# Reshaping a minibinder against an AMMECR1 domain protein

The target is a bacterial AMMECR1 domain-containing protein: MAEAVGTGPAAYLDESQRKSLLGIARRALEGYVGAGKIPSGEEPQGKLAAPGAAFVTLTKKGRLRGCIGYTEAVAPLYKVVQECAVAAATEDPRFPPVSPMELPSLRVEISVLTPLFPIRPEEVEVGRHGLMVAQGRMRGLLLPQVPVEWGWDRETFLDQACVKAGLPPAAWRHGATLRAFTAEVFAEE

We start from a 64-residue minibinder: PVRFYMDDFKTGRVIPIDFEEEEIEELENADEETIREVFKEKSGRDNEEGLREFIAMLRARKKQ

Co-folded model of the target and the binder:
């Protein structure tokens, strides 16, 4: 299905929703690292409670301290963010677990993936769209920054999204389902 | 820096792995054994599916 007529606004989450989600991530991080518990009782409404996909990045003094995400939108967005905040702090294999003493020096950044929408190959924009390719049970997803960082043009990006799904590179020319999304990044001050 | 997003199929998590551009340029011309060793060191684990994807991305970059 073509992109819906009248989709005007670029932003998926407004400033209040972004601040709320950052607060949810921070409370999960501090609760778990400090006392072994993610706080109960977060009850956000709307988009924050809808199925969502996200990454949480922790930095310390401008350097990566941990980063974990989910790209499949199968759980409520706020729960994904809680889990990713805790995993980035305590289960990132590149780093030791965050200690309680580190908590004040951490900065939380969230990248939220917007819902998937149908897209035609000629409409794909490198630097804006992520891609999800599917055929049968085969599926694969590439984030929007991937083709920029890897130096790919539009057709190479499409080819590689197919390869990610376990499909031949040209599958997008021959009936594979193609959907796109964007990513919104925001962080604590 | 060039980022590879490694899937962990056991957990459903995605772990971003950063490479310097110079590292990527060297790996574009490296054999599979060398790529495997660097990938394992950077990611902290063996991940055959992740390695296969990484190699495919390197080959696509070299072609351009």
């Amino acid at each position: 299905m073509a992109e819906a007529v009248g989709t005007g606004p670029a932003a998926y989450l407004d400033e209040s929703q972004r601040k709320s989600l950052l607060g949810i991530a921070r409370r999960a991080l501090e609760g778990y690292v400090g006392a072994g518990k993610i706080p109960s009782g977060e009850e956000p409404q709307g988009k924050l409670a809808a199925p969502g996909a996200a990454f949480v990045t922790l930095t310390k003094k401008g350097r990566l301290r941990g980063c974990i995400g989910y790209t499949e939108a199968v759980a409520p967005l706020y729960k994904v963010v809680q889990e990713c905040a805790v995993a980035a702090a305590t289960e990132d294999p590149r780093f030791p677990p965050v200690s309680p003493m580190e908590l004040p020096s951490l900065r939380v950044e969230i990248s939220v993936l917007t819902p998937l929408f149908p897209i035609r190959p000629e409409e794909v924009e490198v630097g804006r769209h992520g891609l999800m390719v599917a055929q049968g049970r085969m599926r694969g997803l590439l984030l929007p920054q991937v083709p920029v960082e890897w130096g790919w043009d539009r057709e190479t990006f499409l080819d590689q999204a197919c390869v990610k799904a376990g499909l031949p590179p040209a599958a997008w020319r021959h009936g594979a389902t193609l959907r796109a999304f964007t990513a919104e990044v925001f962080a604590e001050e | 820096p060039v980022r590879f997003y490694m899937d962990d199929f056991k957990t459903g998590r995605v772990i971003p792995i950063d490479f310097e551009e110079e590292e990527i340029e060297e790996l574009e011309n490296a054999d599979e054994e060398t790529i495997r060793e660097v990938f394992k060191e950077k990611s902290g684990r063996d991940n055959e599916e992740g390695l296969r994807e990484f190699i495919a991305m390197l080959r696509a970059r070299k072609k351009q």

The binder presents two strands and a helix. On strand 1, Y5 sits among target F55, L143, Q145 and V146, while strand 2 runs alongside target C67 to T71. Helix 3 covers target W150 and W152.

All structures and binding changes here are computed predictions, unconfirmed by measurement. Each design modifies the reference, meaning the best binder so far.

## 1. V14A and E53S

Binder V14, on strand 2, touches target F55 and T71, while E53, on helix 3, forms a salt bridge with target K164. Basically, the pair pushes predicted binding sharply downward.

A14 keeps the backbone hydrogen bond to target G69 but misses T71, and S53 hardly reaches K164. Either lost packing or lost charge pairing could be responsible.

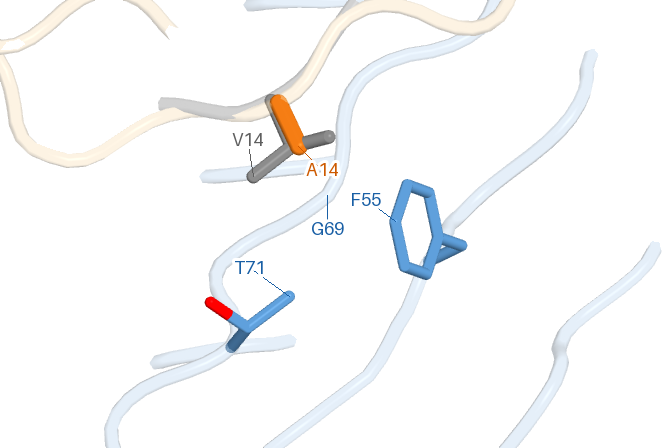
V14A beside target F55, G69 and T71, with the old side chain gray, the new one orange and target residues blue. These views use one predicted model apiece and draw its polar contacts as dashes; the description keeps to bonds found in a majority of the models.

## 2. Y5K, V14L, A56Y and L58F

Binder Y5 and V14 share target F55. On helix 3, A56 grazes target Q160 and V163, and L58 rests against target W150. The predicted affinity conferred by these changes trails far behind that of the reference.

No reliable pose emerges. Putting a charged lysine into Y5's largely hydrophobic site is one plausible cause.

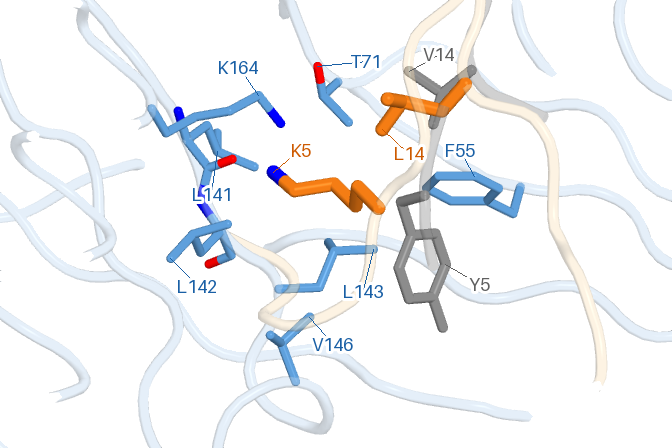
V14L and Y5K, laid onto the earlier design's pose, near target F55, T71, L143 and V146.

## 3. V14A, D18F, L58M and Q64D

Binder V14 and L58 meet target F55 and W150, respectively. D18, on strand 2, grazes target L64, and the terminal Q64 hydrogen-bonds to target G151, D153 and T156. With these changes introduced, modelled affinity holds about steady, and the reference stays.

F18 packs against target L64, M58 retains W150, and D64 disengages. V14A is tolerated here, casting suspicion on E53S in design 1, although gains such as a new salt bridge from binder R3 to target E149 could mask a cost.

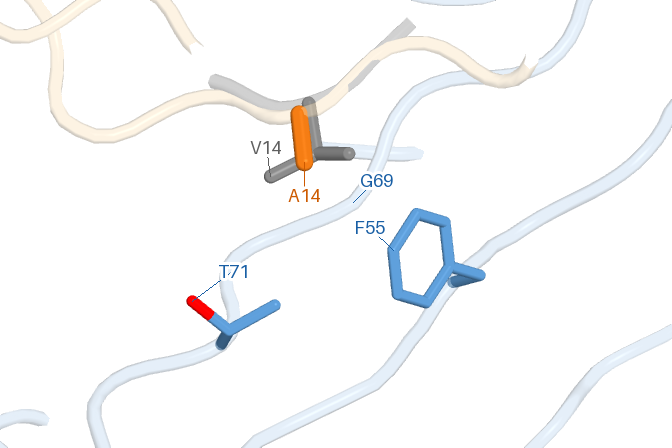
V14A with target F55, G69 and T71.

## 4. V2W and F54W

Binder V2, on strand 1, and F54, on helix 3, both lean on target W150. The two tryptophans push predicted binding downward.

Both still meet W150, and W2 adds target E149, but binder F4 loses W150 and R61 loses its bond to the E149 backbone. The larger rings may crowd their neighbours.

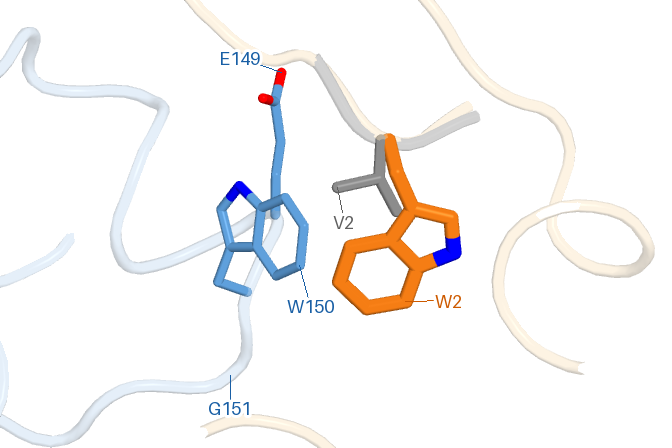
V2W beside target E149, W150 and G151.

## 5. V2I and S43T

Binder V2 contacts target W150, while S43, on helix 2, only brushes target P93. The computed affinity of this pair exceeds that of the reference, so both changes carry forward.

I2 spans target E149 and W150, whereas T43 makes no lasting contact. A modestly larger aliphatic group may fit better, though threonine could contribute indirectly.

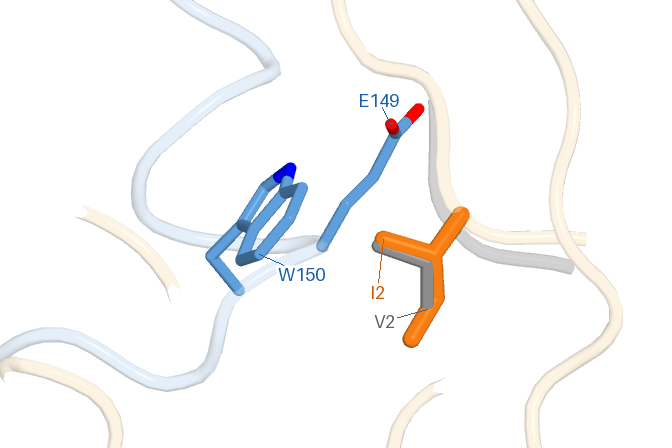
V2I beside target E149 and W150.

## 6. E53V and F54Q

Binder E53 pairs with target K164, and F54 lies against target W150. With both replaced, predicted affinity falls steeply.

V53 touches K164 but cannot complement its charge, and Q54 leaves the interface. Helix 3 probably suffers from losing a salt bridge and an aromatic contact together.

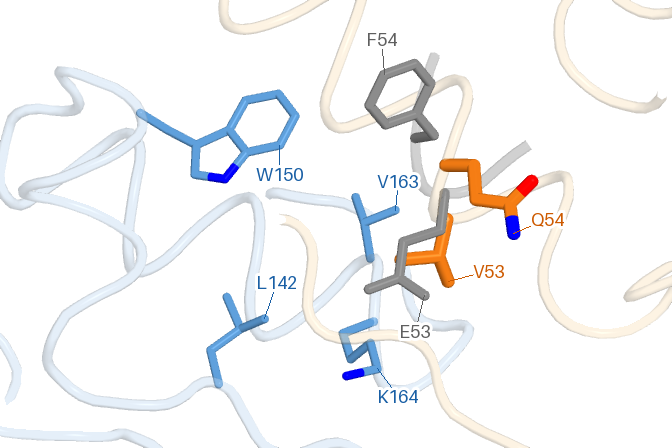
E53V and F54Q with target L142, W150, V163 and K164.

## 7. I2V and R13F

Binder I2 covers target E149 and W150. R13, on strand 2, lies along target I68, hydrogen-bonds to Y70 and pairs with E83 and E91. Basically, these changes move expected binding downward.

F13 finds target I68 and A87 but has no polar partners, and V2 gives up E149. This acidic patch likely prefers arginine, though undoing V2I may also matter.

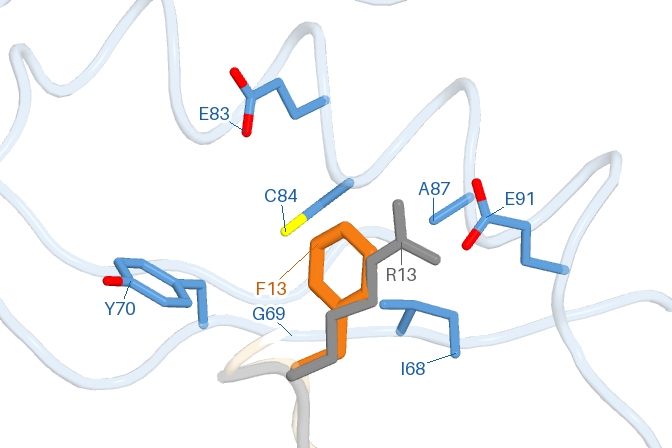
R13F among target I68, Y70, E83, A87 and E91.

## 8. R3F and Y5F

On strand 1, binder R3 bonds through its backbone to target E149 and W150, and Y5 hydrogen-bonds to target Q145. The predicted affinity with two phenylalanines roughly equals that of the reference, which is retained.

F3 preserves the backbone bonds, and F5 keeps the packing without the hydrogen bond. The ring at position 5 seems more important than the hydroxyl, although a new salt bridge from binder D18 to target R94 may compensate.

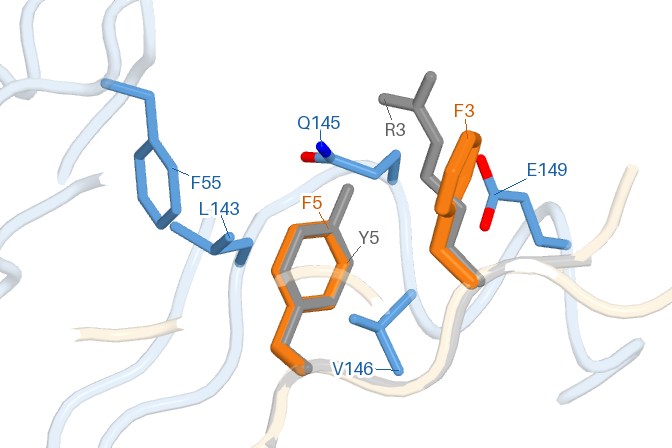
Y5F and R3F with target F55, L143, Q145, V146 and E149.

## 9. T11F and I15Y

Binder T11, in a loop, skims target Y70, and I15, on strand 2, sits against target P93. With the aromatics introduced, modelled affinity falls.

F11 remains peripheral, and Y15 reaches target I68 as well as P93. Binder Y5 loses its packing against target Q145, but the contacts do not clearly explain the decline.

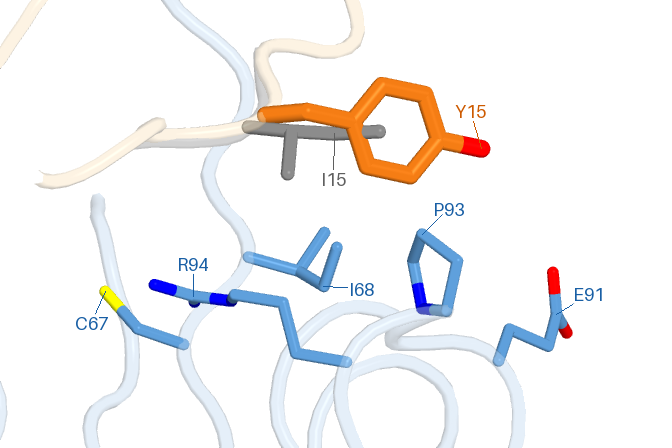
I15Y near target I68, P93 and R94.

## 10. V14L and D18Y

Binder V14 meets target F55 and bonds to the G69 backbone, while D18 hardly reaches target L64. Enlarging both pushes predicted binding downward.

L14 adds target T71, and Y18 settles against L64. These extra contacts do not account for the result, which might reflect strain along strand 2.

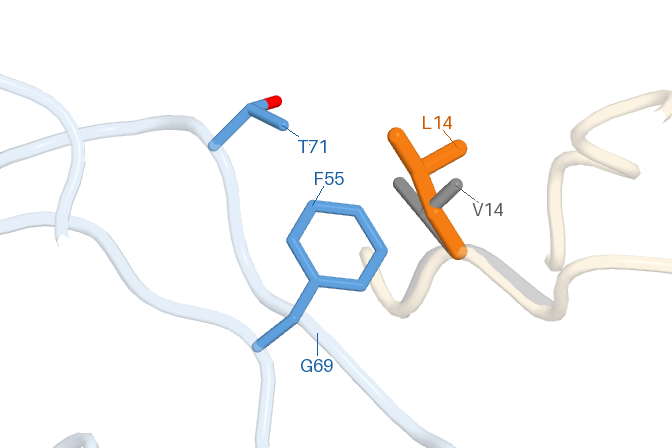
V14L beside target F55, G69 and T71.

## 11. E53Q and M57L

On helix 3, binder E53 pairs with target K164, and M57 spans target W150 and W152. The expected affinity conferred by these changes trails that of the reference.

L57 still meets both tryptophans, and Q53 touches K164 without a salt bridge. Every design that neutralizes E53 has fared worse, suggesting that the charge matters, though none changes it alone.

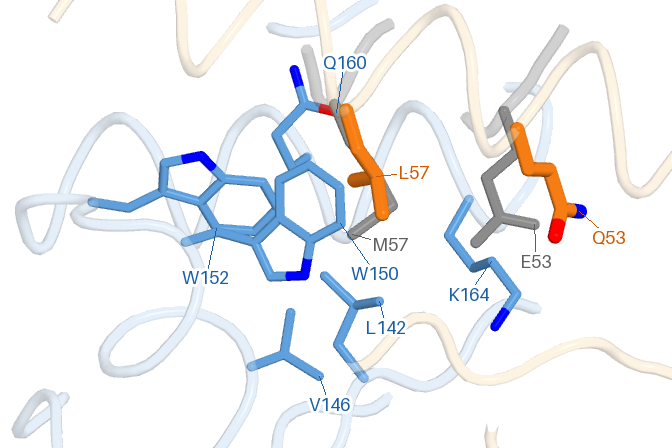
M57L and E53Q with target W150, W152 and K164.

## 12. I2R, V14S, M57I and K62I

Binder I2 and M57 share target W150, V14 touches target F55, and K62, on helix 3, skims target G151. With all four replaced, computed affinity drops sharply.

R2 gains a bond to the target E149 backbone, S14 and I57 keep their partners, and I62 makes no stable contact. Binder L58 loses its packing against W150, and R61 its bond to that backbone. Polar or differently branched side chains may fit these hydrophobic patches poorly.

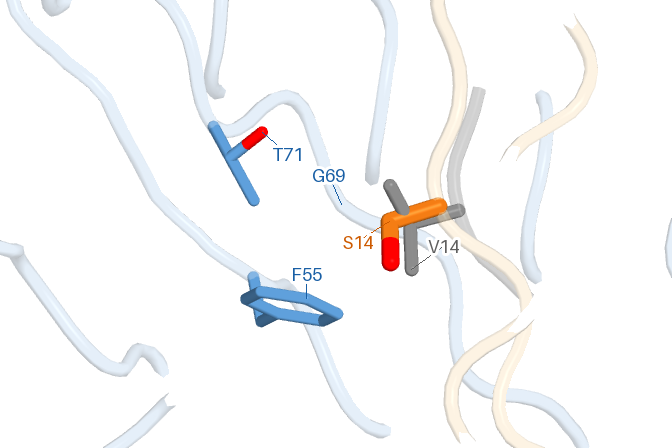
V14S beside target F55, G69 and T71.

## 13. I2W, D7W, P16W and M57L

Binder I2 and M57 contact target W150. D7, on strand 1, forms a salt bridge with target K164, and P16, on strand 2, meets target C67 and R94. Basically, this set drives predicted binding far downward.

The binder cannot be placed with confidence. Three bulky rings and a lost acid could plausibly disrupt how the strands dock.

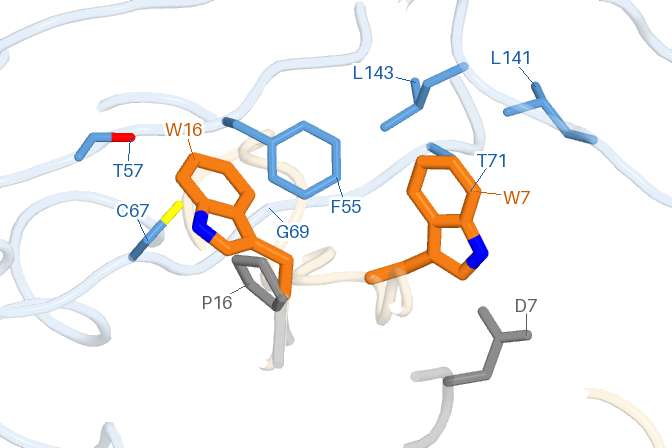
D7W and P16W, laid onto the earlier design's pose, near target F55, C67 and L143.

## 14. R3K and A60V

Binder R3 makes backbone bonds to target E149 and W150, and A60, on helix 3, touches target W152 and Q160. The predicted affinity of this design exceeds that of the reference, which it replaces.

K3 keeps those bonds and adds packing against E149, while V60 contacts only W152. Elsewhere, binder P16 gains target F55 and binder R45 gains target P93. Slightly better seating may explain the gain, but neither change can be credited alone.

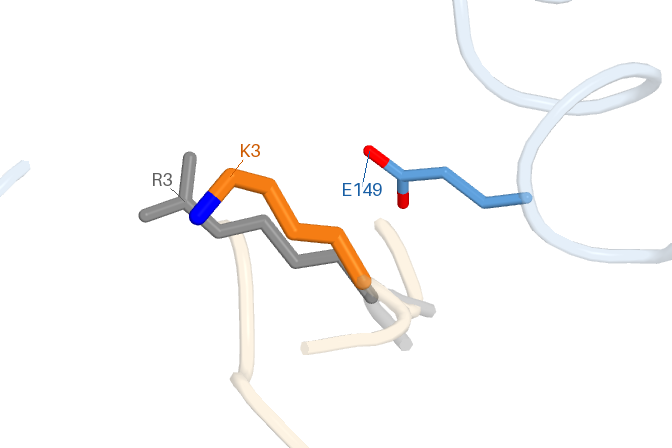
R3K beside target E149.

## 15. K3R, F9P, D18E and T43A

Binder K3 lies against target E149, and F9 occupies a loop with no lasting target contact. D18 grazes target L64, and T43 skims target P93 and R94. With these changes introduced, modelled affinity rises, and all four are kept.

R3 now forms a salt bridge with E149, while P9, E18 and A43 remain peripheral. Since arginine merely returns, the others may help indirectly, perhaps with proline stiffening the loop or alanine stabilizing helix 2.

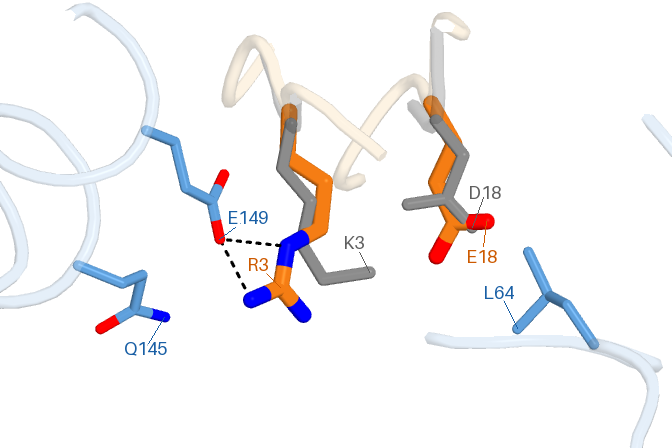
K3R and D18E with target L64, Q145 and E149.

## What this target wants

The best binder overall is design 15: PIRFYMDDPKTGRVIPIEFEEEEIEELENADEETIREVFKEKAGRDNEEGLREFIAMLRVRKKQ

It carries V2I, F9P, D18E, S43A and A60V. Its interface is modelled with confidence, and its predicted binding is far better than at the start.

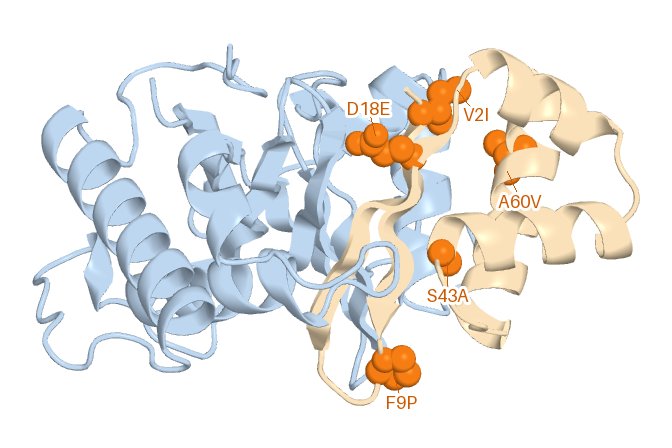
The final complex, with the target pale blue, the binder pale orange and side chains that differ from the start as orange spheres.

The predictions favor hydrophobic cover for target W150, supplied by binder I2, F54, M57 and L58. They also favor an aromatic ring at binder position 5 and compact nonpolar residues at 14 to 16, with the backbone of 14 bonded to target G69. Around these patches, the favored designs match charges: binder D7 and E53 with target K164, binder R13 with target E83 and E91, and binder R3 with target E149.

The changes always came in groups, so individual preferences remain inferences. Still, the predictions argue against neutralizing binder positions 7, 13 or 53, putting lysine at 5 or glutamine at 54, and crowding the interface with tryptophans or bulkier residues at 14 to 16.